# Reworking a Strand-Built Minibinder Against a NodB Homology Domain

The target is a NodB homology domain-containing protein from Chitinophagaceae, a member of a fold family best known for enzymes that remove acetyl groups from carbohydrates. The binder is a minibinder of 83 residues. Everything below, structures and effects alike, was computed rather than measured, so each result is a plausible expectation still awaiting a test.

Target sequence: MYHKVCAHGNADPLTVPVNSLEAQLQYLKQEGYHSIGLSDLVNHILISTPLPEKPILISFDDGYRDNFTTAYPLFEKYGIKANIFLVPAFLRQEATRAGHEASTYLRLEDIQAMDPGLVEYGLHSFDHKSYKILDNDAITADLLQCKNALTEMGISFQPCLAFPYGAYPKKDEAKRRQFLLTLANSQIVAAFRIGNRLNALPLRHPLLIQRLDIQGGNNFKKFTRLLRKGKTLFG

Starting design: MRRFLVELFEENGQRLARITDLDDGTEVTVPAFRVPNGLLVFQALVNDFLIPIARPVDSDDDDGRATVSVYSEDGSRAEVRIA

Predicted structure:
Amino acid sequence: MYHKVCAHGNADPLTVPVNSLEAQLQYLKQEGYHSIGLSDLVNHILISTPLPEKPILISFDDGYRDNFTTAYPLFEKYGIKANIFLVPAFLRQEATRAGHEASTYLRLEDIQAMDPGLVEYGLHSFDHKSYKILDNDAITADLLQCKNALTEMGISFQPCLAFPYGAYPKKDEAKRRQFLLTLANSQIVAAFRIGNRLNALPLRHPLLIQRLDIQGGNNFKKFTRLLRKGKTLFG
Amino acid sequence: MRRFLVELFEENGQRLARITDLDDGTEVTVPAFRVPNGLLVFQALVNDFLIPIARPVDSDDDDGRATVSVYSEDGSRAEVRIA
């Protein structure tokens, strides 16, 4: 899981330098990782289609415009699949701005310019509210609004949800059960948390899939350790 | 081993799945939905098990009933049989 990619400037927890991203993608190719799209994961969940060896799903949250301007050229260069979890309110905000050079988030023309064989899309709520603070009726309404907005924009998306902030009712079993029921009833096939753990196959929790948080301040050794083992007890 | 039965049927032109937990008789009926991959999906969460059933939108009526393993949140496994 990534957020922003910068060509220049300093790394921060949400921003990975483009040269670090390139080194990470090169490492994935060298070590025999096989990138998958959200459609590959959905097919695996629904009809048991085999995944390749050492499968990796590479994702970006929030739909920052640098995902197109800075990250996409690297994915194209290496033939690596990427997946972007979109916030339709951010896309609508960018559609009303004058001049695209100052854009923070993806525009519809940026999405149309990316190869659908390399880049696929999922849901990241309508307006990036935490699902931990919304009740289940509000979550149902948010997901419907999210899907309707993307459909109106002509954006094809997979039935895959990344939780805003990775937030969900983790500690309260009764609230968590109702949350998962709400997702299932909202036609979500795969949903993603942030827990810095690897996922085992066969996939046991399709609505609570783990993601590794790739931060710009991480050195390359920390990246490779995280990729192989996830977060350890003290590291 | 915990087991679920899925019965696919049509009512008033609507494609439906009846999903039964064979341990306690809990039963839910859900309508189909489409996904971009050309699949028709029936999905329910029953007793903490997510039960997904999918077929190609233009499926033949193949009797290739799949036995699929599904898991609860606590890691318990169940088998799903399509009748």
């Amino acid at each position: 899981m990534y957020h922003k990619v910068c060509a220049h400037g300093n790394a921060d927890p949400l921003t990975v330098p483009v040269n670090s991203l390139e080194a990470q993608l090169q490492y994935l190719k060298q070590e025999g990782y096989h990138s998958i799209g959200l459609s590959d994961l959905v097919n695996h969940i629904l009809i048991s289609t085999p995944l390749p060896e050492k499968p990796i799903l590479i994702s970006f949250d929030d739909g920052y415009r640098d995902n197109f301007t800075t990250a996409y050229p690297l994915f194209e260069k290496y033939g690596i699949k990427a997946n972007i979890f979109l916030v339709p309110a951010f896309l609508r905000q960018e559609a009303t701005r004058a001049g695209h050079e100052a854009s923070t988030y993806l525009r519809l023309e940026d999405i149309q310019a990316m190869d659908p064989g390399l880049v696929e899309y999922g849901l990241h709520s309508f307006d990036h509210k935490s699902y931990k603070i919304l009740d289940n009726d509000a979550i149902t309404a948010d997901l419907l609004q999210c899907k309707n907005a993307l459909t109106e924009m002509g954006i094809s998306f997979q039935p895959c949800l990344a939780f805003p902030y990775g937030a969900y009712p983790k500690k309260d079993e009764a609230k968590r059960r109702q949350f998962l029921l709400t997702l299932a009833n909202s036609q979500i096939v795969a949903a993603f948390r942030i827990g810095n753990r690897l996922n085992a196959l066969p996939l046991r929790h399709p609505l609570l899939i783990q993601r590794l948080d790739i931060q710009g301040g991480n050195n390359f050794k920390k990246f490779t350790r995280l990729l192989r083992k996830g977060k350890t007890l003290f590291g | 081993m915990r087991r679920f039965l899925v019965e696919l049927f049509e009512e008033n032109g609507q494609r439906l799945a009846r999903i039964t937990d064979l341990d306690d008789g809990t039963e839910v009926t859900v309508p189909a939905f489409r996904v971009p991959n050309g699949l028709l999906v029936f999905q329910a969460l029953v007793n903490d098990f997510l039960i997904p059933i999918a077929r190609p939108v233009d499926s033949d009526d193949d009797d290739g009933r799949a036995t699929v393993s599904v898991y609860s949140e606590d890691g318990s496994r169940a088998e799903v049989r399509i009748a």

The starting design met the target mostly through its β-strands. On strand 5, binder residues L39 and V41 lay against target residues L46 and I47, part of a greasy helical patch. Further along the same strand, the side chain of Q43 hydrogen-bonded to the backbone of target I188, and L45 rested on target L180 and L181, in a second helix. A54, on neighboring strand 6, also touched L46, while L50 met P206 and L207 in a target loop.

Around this core, F33 covered target Q187 and V189, V35 met P159, and Y71 leaned on P202 and R204. N37, in a binder loop, hydrogen-bonded with target S39, N43 and Q158. Two salt bridges completed the interface: binder D48 with target R177, and binder E73 with target R176.

Each round below tried one swap on the template, meaning the best design so far. A swap stayed only if it improved the prediction.

## Round 1: Q43P

Q43 sits in the middle of strand 5, where its side chain hydrogen-bonded to the backbone of target I188. The swap put proline, a rigid and nonpolar residue, in its place.

The Q43P mutation was predicted to compromise affinity for the target severely, and the template stayed as it was. The model gave no trustworthy placement for P43, so its new contacts cannot be read. A likely reason is that proline, which has no backbone N–H to offer, fits poorly inside a β-strand.

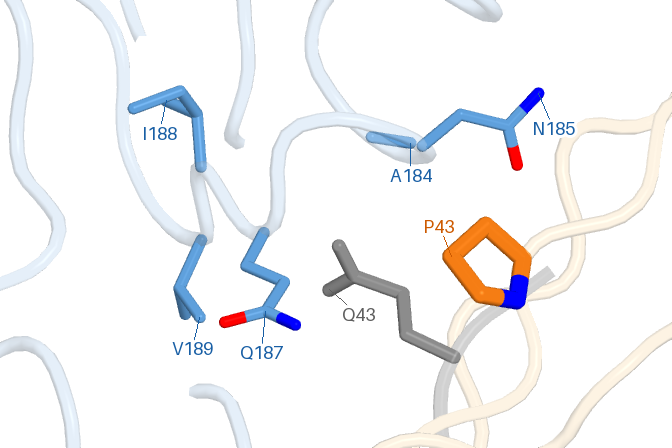
Q43P, with the old side chain in gray, the new one in orange and target residues A184, N185, Q187, I188 and V189 in blue. Dashes in these pictures mark polar contacts in a single prediction; the text goes by what most predictions agree on, which may be fewer bonds.

## Round 2: A54L

A54, on strand 6, is a small residue that touched target L46. Leucine kept the position nonpolar but made it considerably larger.

For the A54L variant, predicted affinity for the target relative to the template fell steeply, and alanine was kept. The pose around L54 was too uncertain to interpret. Since leucine should be at ease beside another leucine, the likelier problem was bulk: the space near L46 may suit only a small side chain.

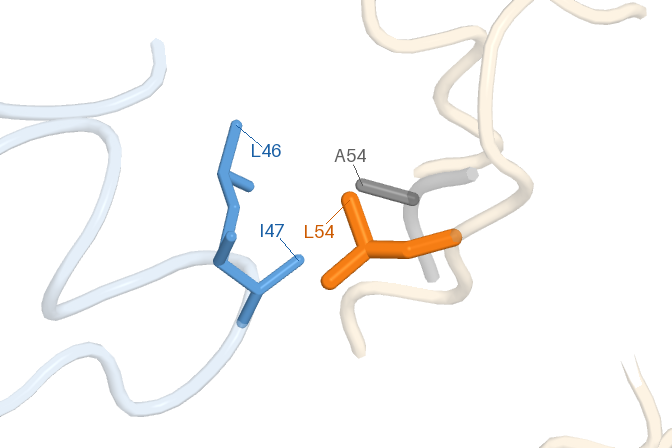
A54L, shown with target residues L46 and I47.

## Round 3: V41K

V41, on strand 5, also rested against target L46. Lysine replaced this compact, greasy side chain with a long one carrying a positive charge.

Once the V41K variant was adopted, the binder was expected to hold the target far more loosely, so the template kept its valine. Again, the model offered no dependable position for the new side chain. The probable reason is a mismatch of polarity, because a charged group gains little beside leucine and pays a cost for leaving water.

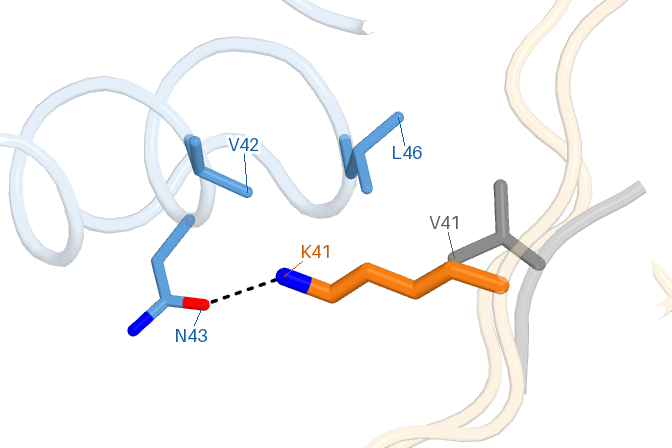
V41K, shown with target residues V42, N43 and L46.

## Round 4: N37Q

N37 lies in the loop between strands 4 and 5. Its side chain hydrogen-bonded to the backbone of target S39 and to target N43 and Q158, and it also sat against S39 and N43. Glutamine carries the same amide group on a chain one carbon longer.

The N37Q mutation was predicted to spare affinity for the target, and with no gain to justify it, N37 remained. Q37 kept the hydrogen bonds to N43 and Q158 but lost its contacts with S39. The retained amide probably explains why so little changed.

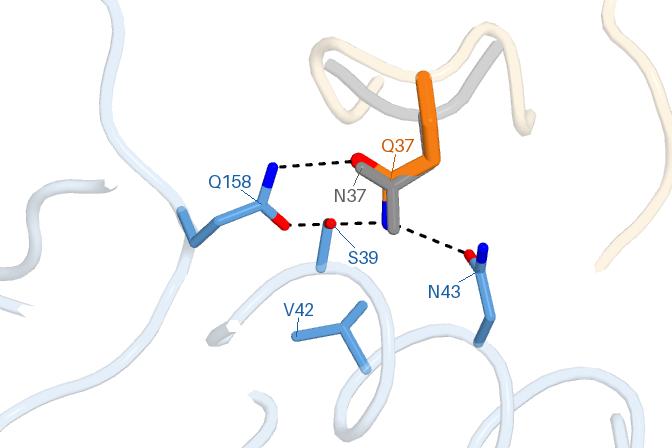
N37Q, shown with target residues S39, V42, N43 and Q158.

## Round 5: L45M

L45, toward the end of strand 5, nestled against target L180 and L181. Methionine is also nonpolar, but its side chain is unbranched and more flexible.

For the L45M variant, predicted affinity for the target relative to the template rose, and M45 was carried into every later round. The new side chain still covered L180 and L181 and now reached target A184 as well. That wider nonpolar contact along the helix is a reasonable explanation for the gain.

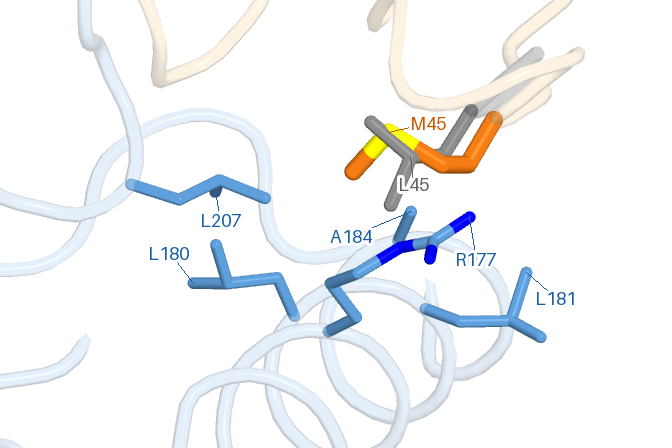
L45M, shown with target residues R177, L180, L181, A184 and L207.

## Round 6: Q43L

This round returned to Q43. In the updated template, its side chain hydrogen-bonded to the backbone of both A184 and I188 on the target. Leucine is similar in size but cannot form those bonds.

Once the Q43L variant was adopted, the binder was expected to hold the target about as before, and the template kept glutamine. L43 exchanged the hydrogen bonds for nonpolar contact with target A184, Q187 and V189, which may have balanced the loss. Set beside Q43P, this result suggests that proline's trouble lay less in the missing hydrogen bond than in its effect on the strand.

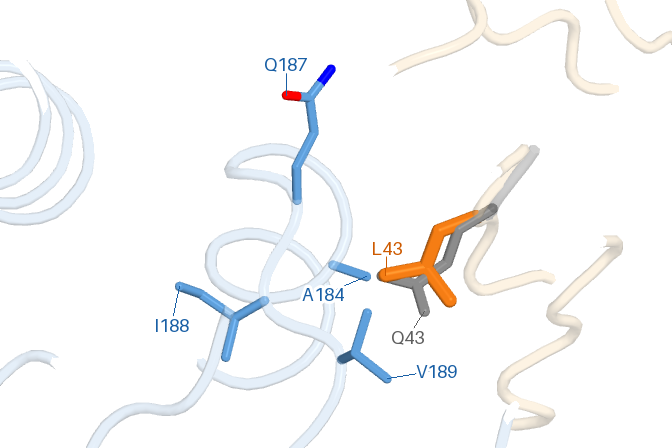
Q43L, shown with target residues A184, Q187, I188 and V189.

## Round 7: I82V

I82 sits on strand 8, near the end of the chain, and had no lasting contact with the target. Valine is a slightly smaller residue of the same greasy, branched type.

The I82V mutation was predicted to spare affinity for the target, and I82 was retained. V82 made no steady contact either. A mild change away from the interface would be expected to matter little.

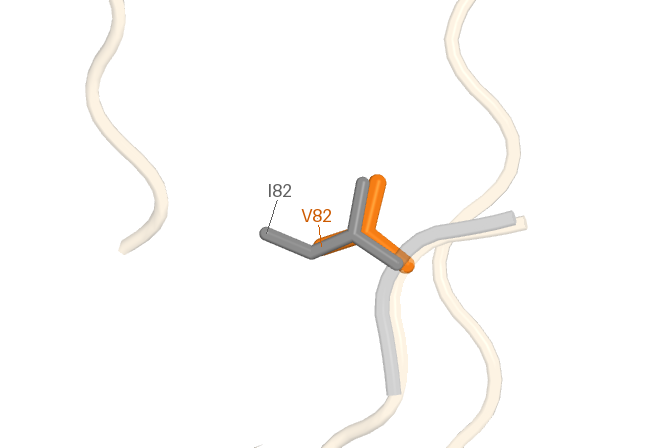
I82V, at a position with no target residue close enough to be drawn.

## Round 8: A32G

A32 lies in a loop just before strand 4, and it too had no steady contact with the target. Glycine removed its methyl group and gave the backbone more freedom.

For the A32G variant, predicted affinity for the target relative to the template rose, so G32 joined M45 in the template. G32 itself touched nothing on the target. Elsewhere, binder Q43 now rested on target A184, L50 on H205 and T67 on I47, while Y71 lost its contact with R204. A looser loop may have let the binder settle slightly differently, but the contacts do not establish this.

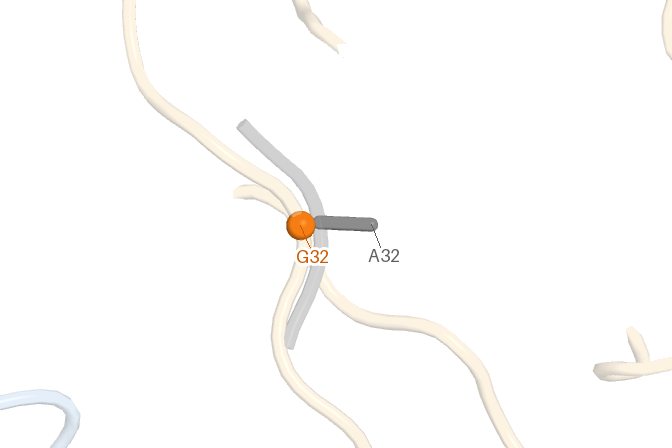
A32G, at a position with no target residue close enough to be drawn.

## Round 9: M1P

M1 begins the chain in a loop and had no steady contact with the target. Proline made that first position more rigid.

Once the M1P variant was adopted, the binder was expected to hold the target as before, and M1 stayed. P1 made no steady contact either, in keeping with a chain end that lies clear of the interface.

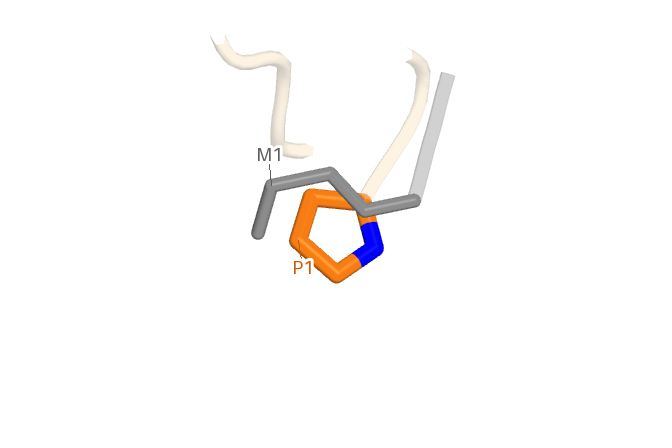
M1P, at a position with no target residue close enough to be drawn.

## Round 10: A54E

A54 was tested again, still resting on target L46. This time the replacement was glutamate, which is both larger and negatively charged.

The A54E mutation was predicted to compromise affinity for the target severely, and alanine held its place. E54 did touch L46 and I47, but binder N37 lost its hydrogen bond to Q158 and T67 its contact with I47. Added bulk is the explanation that fits both this swap and A54L; here, a charge beside greasy residues may have made matters worse.

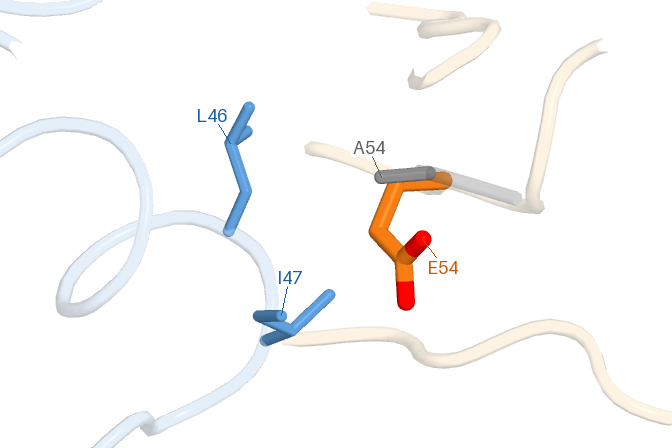
A54E, shown with target residues L46 and I47.

## Round 11: S72G

S72, in the loop after strand 7, only grazed target R204 and H205. Glycine removed its side chain altogether.

For the S72G variant, predicted affinity for the target relative to the template fell, and serine was kept. G72 retained only a marginal contact with H205. Y71 regained R204, but Q43 lost A184, L50 lost H205 and T67 lost I47. Extra flexibility in this loop could have contributed, though the direct contacts at position 72 were too slight to explain the drop.

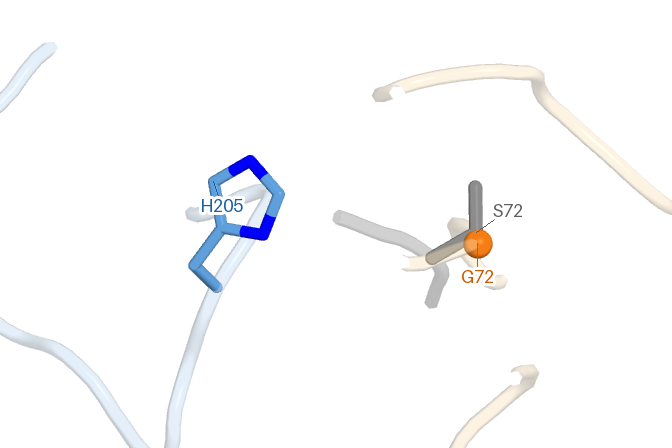
S72G, shown with target residue H205.

## Round 12: G75Q

G75, in the same loop region, had only a glancing contact with target R204. Glutamine added a long, polar, uncharged side chain.

Once the G75Q variant was adopted, the binder was expected to hold the target more loosely, so G75 stayed. Q75 gained no firm hold on R204, and the same three contacts, Q43 with A184, L50 with H205 and T67 with I47, were lost. Why a change at the rim should coincide with those losses is not clear from the model.

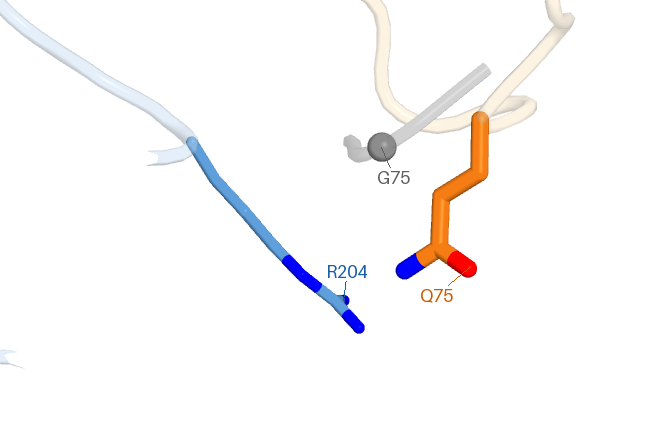
G75Q, shown with target residue R204.

## Round 13: L39I

L39, on strand 5, covered target L46 and I47. Isoleucine has the same number of carbons, with the branch moved closer to the backbone.

The L39I mutation was predicted to spare affinity for the target, and the template kept leucine. I39 covered the same two residues, although the side chain of binder Y71 lost its hydrogen bond to the backbone of I45. Equal size and greasiness probably account for the even result.

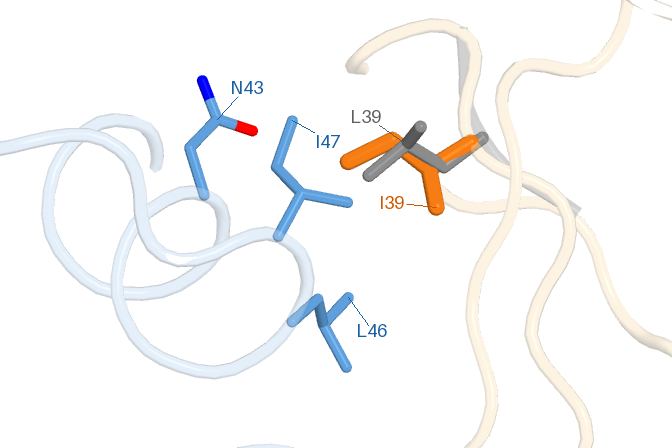
L39I, shown with target residues N43, L46 and I47.

## Round 14: Y71G

Y71, on strand 7, used its side chain to hydrogen-bond to the backbone of target I45 and to cover P206. Glycine took away both the ring and its hydroxyl.

For the Y71G variant, predicted affinity for the target relative to the template fell, and tyrosine was retained. G71 kept only faint contact with R204, H205 and P206. The side chain of binder S69 took up a hydrogen bond to the backbone of I45, and S72 formed a backbone-to-backbone one with R204. These apparently did not make up for the lost aromatic surface.

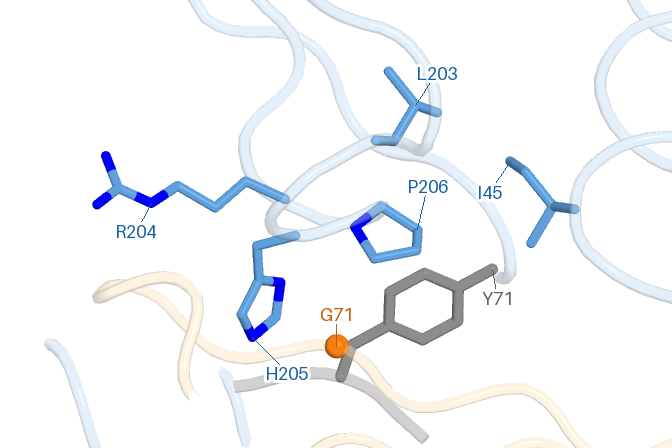
Y71G, shown with target residues I45, L203, R204, H205 and P206.

## Round 15: G75W

Position 75 came up again, with glycine still just brushing target R204. Tryptophan offered a large, flat aromatic ring.

Once the G75W variant was adopted, the binder was expected to hold the target about as before, so glycine remained. W75 lay firmly against R204, a contact that Q75 never made. Aromatic rings often sit well beside arginine, which may have offset whatever cost came with filling this position.

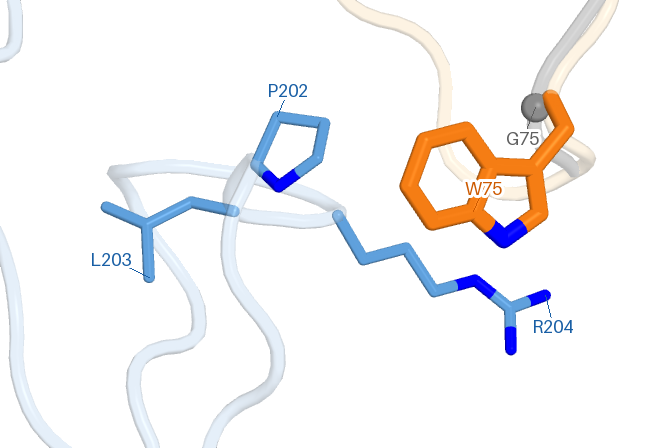
G75W, shown with target residues P202, L203 and R204.

## Round 16: F33Y

F33, on strand 4, covered target Q187 and V189. Tyrosine kept the ring and added a hydroxyl.

The F33Y mutation was predicted to spare affinity for the target, and phenylalanine stayed in the template. Y33 covered the same two residues. Binder N37 lost its hydrogen bonds to the S39 backbone and to Q158, and Y71 lost its bond to the I45 backbone. The preserved ring probably explains much of the even result, though not why those losses carried no visible penalty.

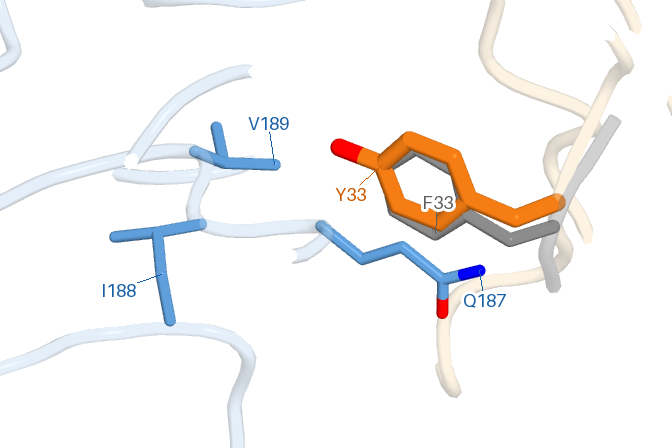
F33Y, shown with target residues Q187, I188 and V189.

## The Final Design

The best design overall was the template from round 8, carrying L45M and A32G. It was predicted to bind better than the starting design.

Final design: MRRFLVELFEENGQRLARITDLDDGTEVTVPGFRVPNGLLVFQAMVNDFLIPIARPVDSDDDDGRATVSVYSEDGSRAEVRIA

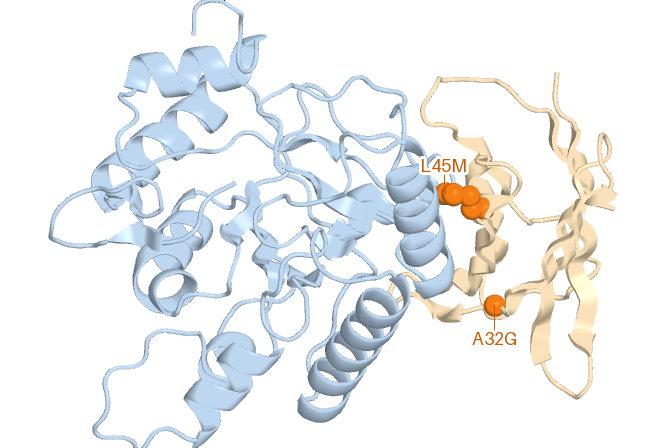
The whole final complex, with the target in pale blue, the binder in pale orange and the side chains at positions 32 and 45 as orange spheres.

## What This Target Wants From a Binder

The predictions favor a greasy center facing target L46 and I47. Position 39 accepted either leucine or isoleucine, while position 41 suits a compact nonpolar residue and should not carry lysine. Position 54 calls for something small, since both leucine and glutamate were predicted to be costly there.

Against target L180 and L181, a flexible nonpolar side chain such as M45 is favored. Next to it, position 43 tolerated glutamine or leucine, so the strand seems to matter more than any one type of contact; proline is the residue to avoid.

At the edges, an aromatic ring at position 33 and a side-chain amide at position 37 are both favored. Y71 is worth keeping over glycine. In the loop beyond it, S72 is preferred to glycine, and position 75 did well with glycine or tryptophan but not glutamine.

Acidic residues at 48 and 73 suit target R177 and R176 by charge, and V35 and L50 offer nonpolar cover for target loops, but none of these four was varied. Finally, G32 is a reminder that a residue touching nothing on the target can still shift the prediction, for reasons the contacts leave open.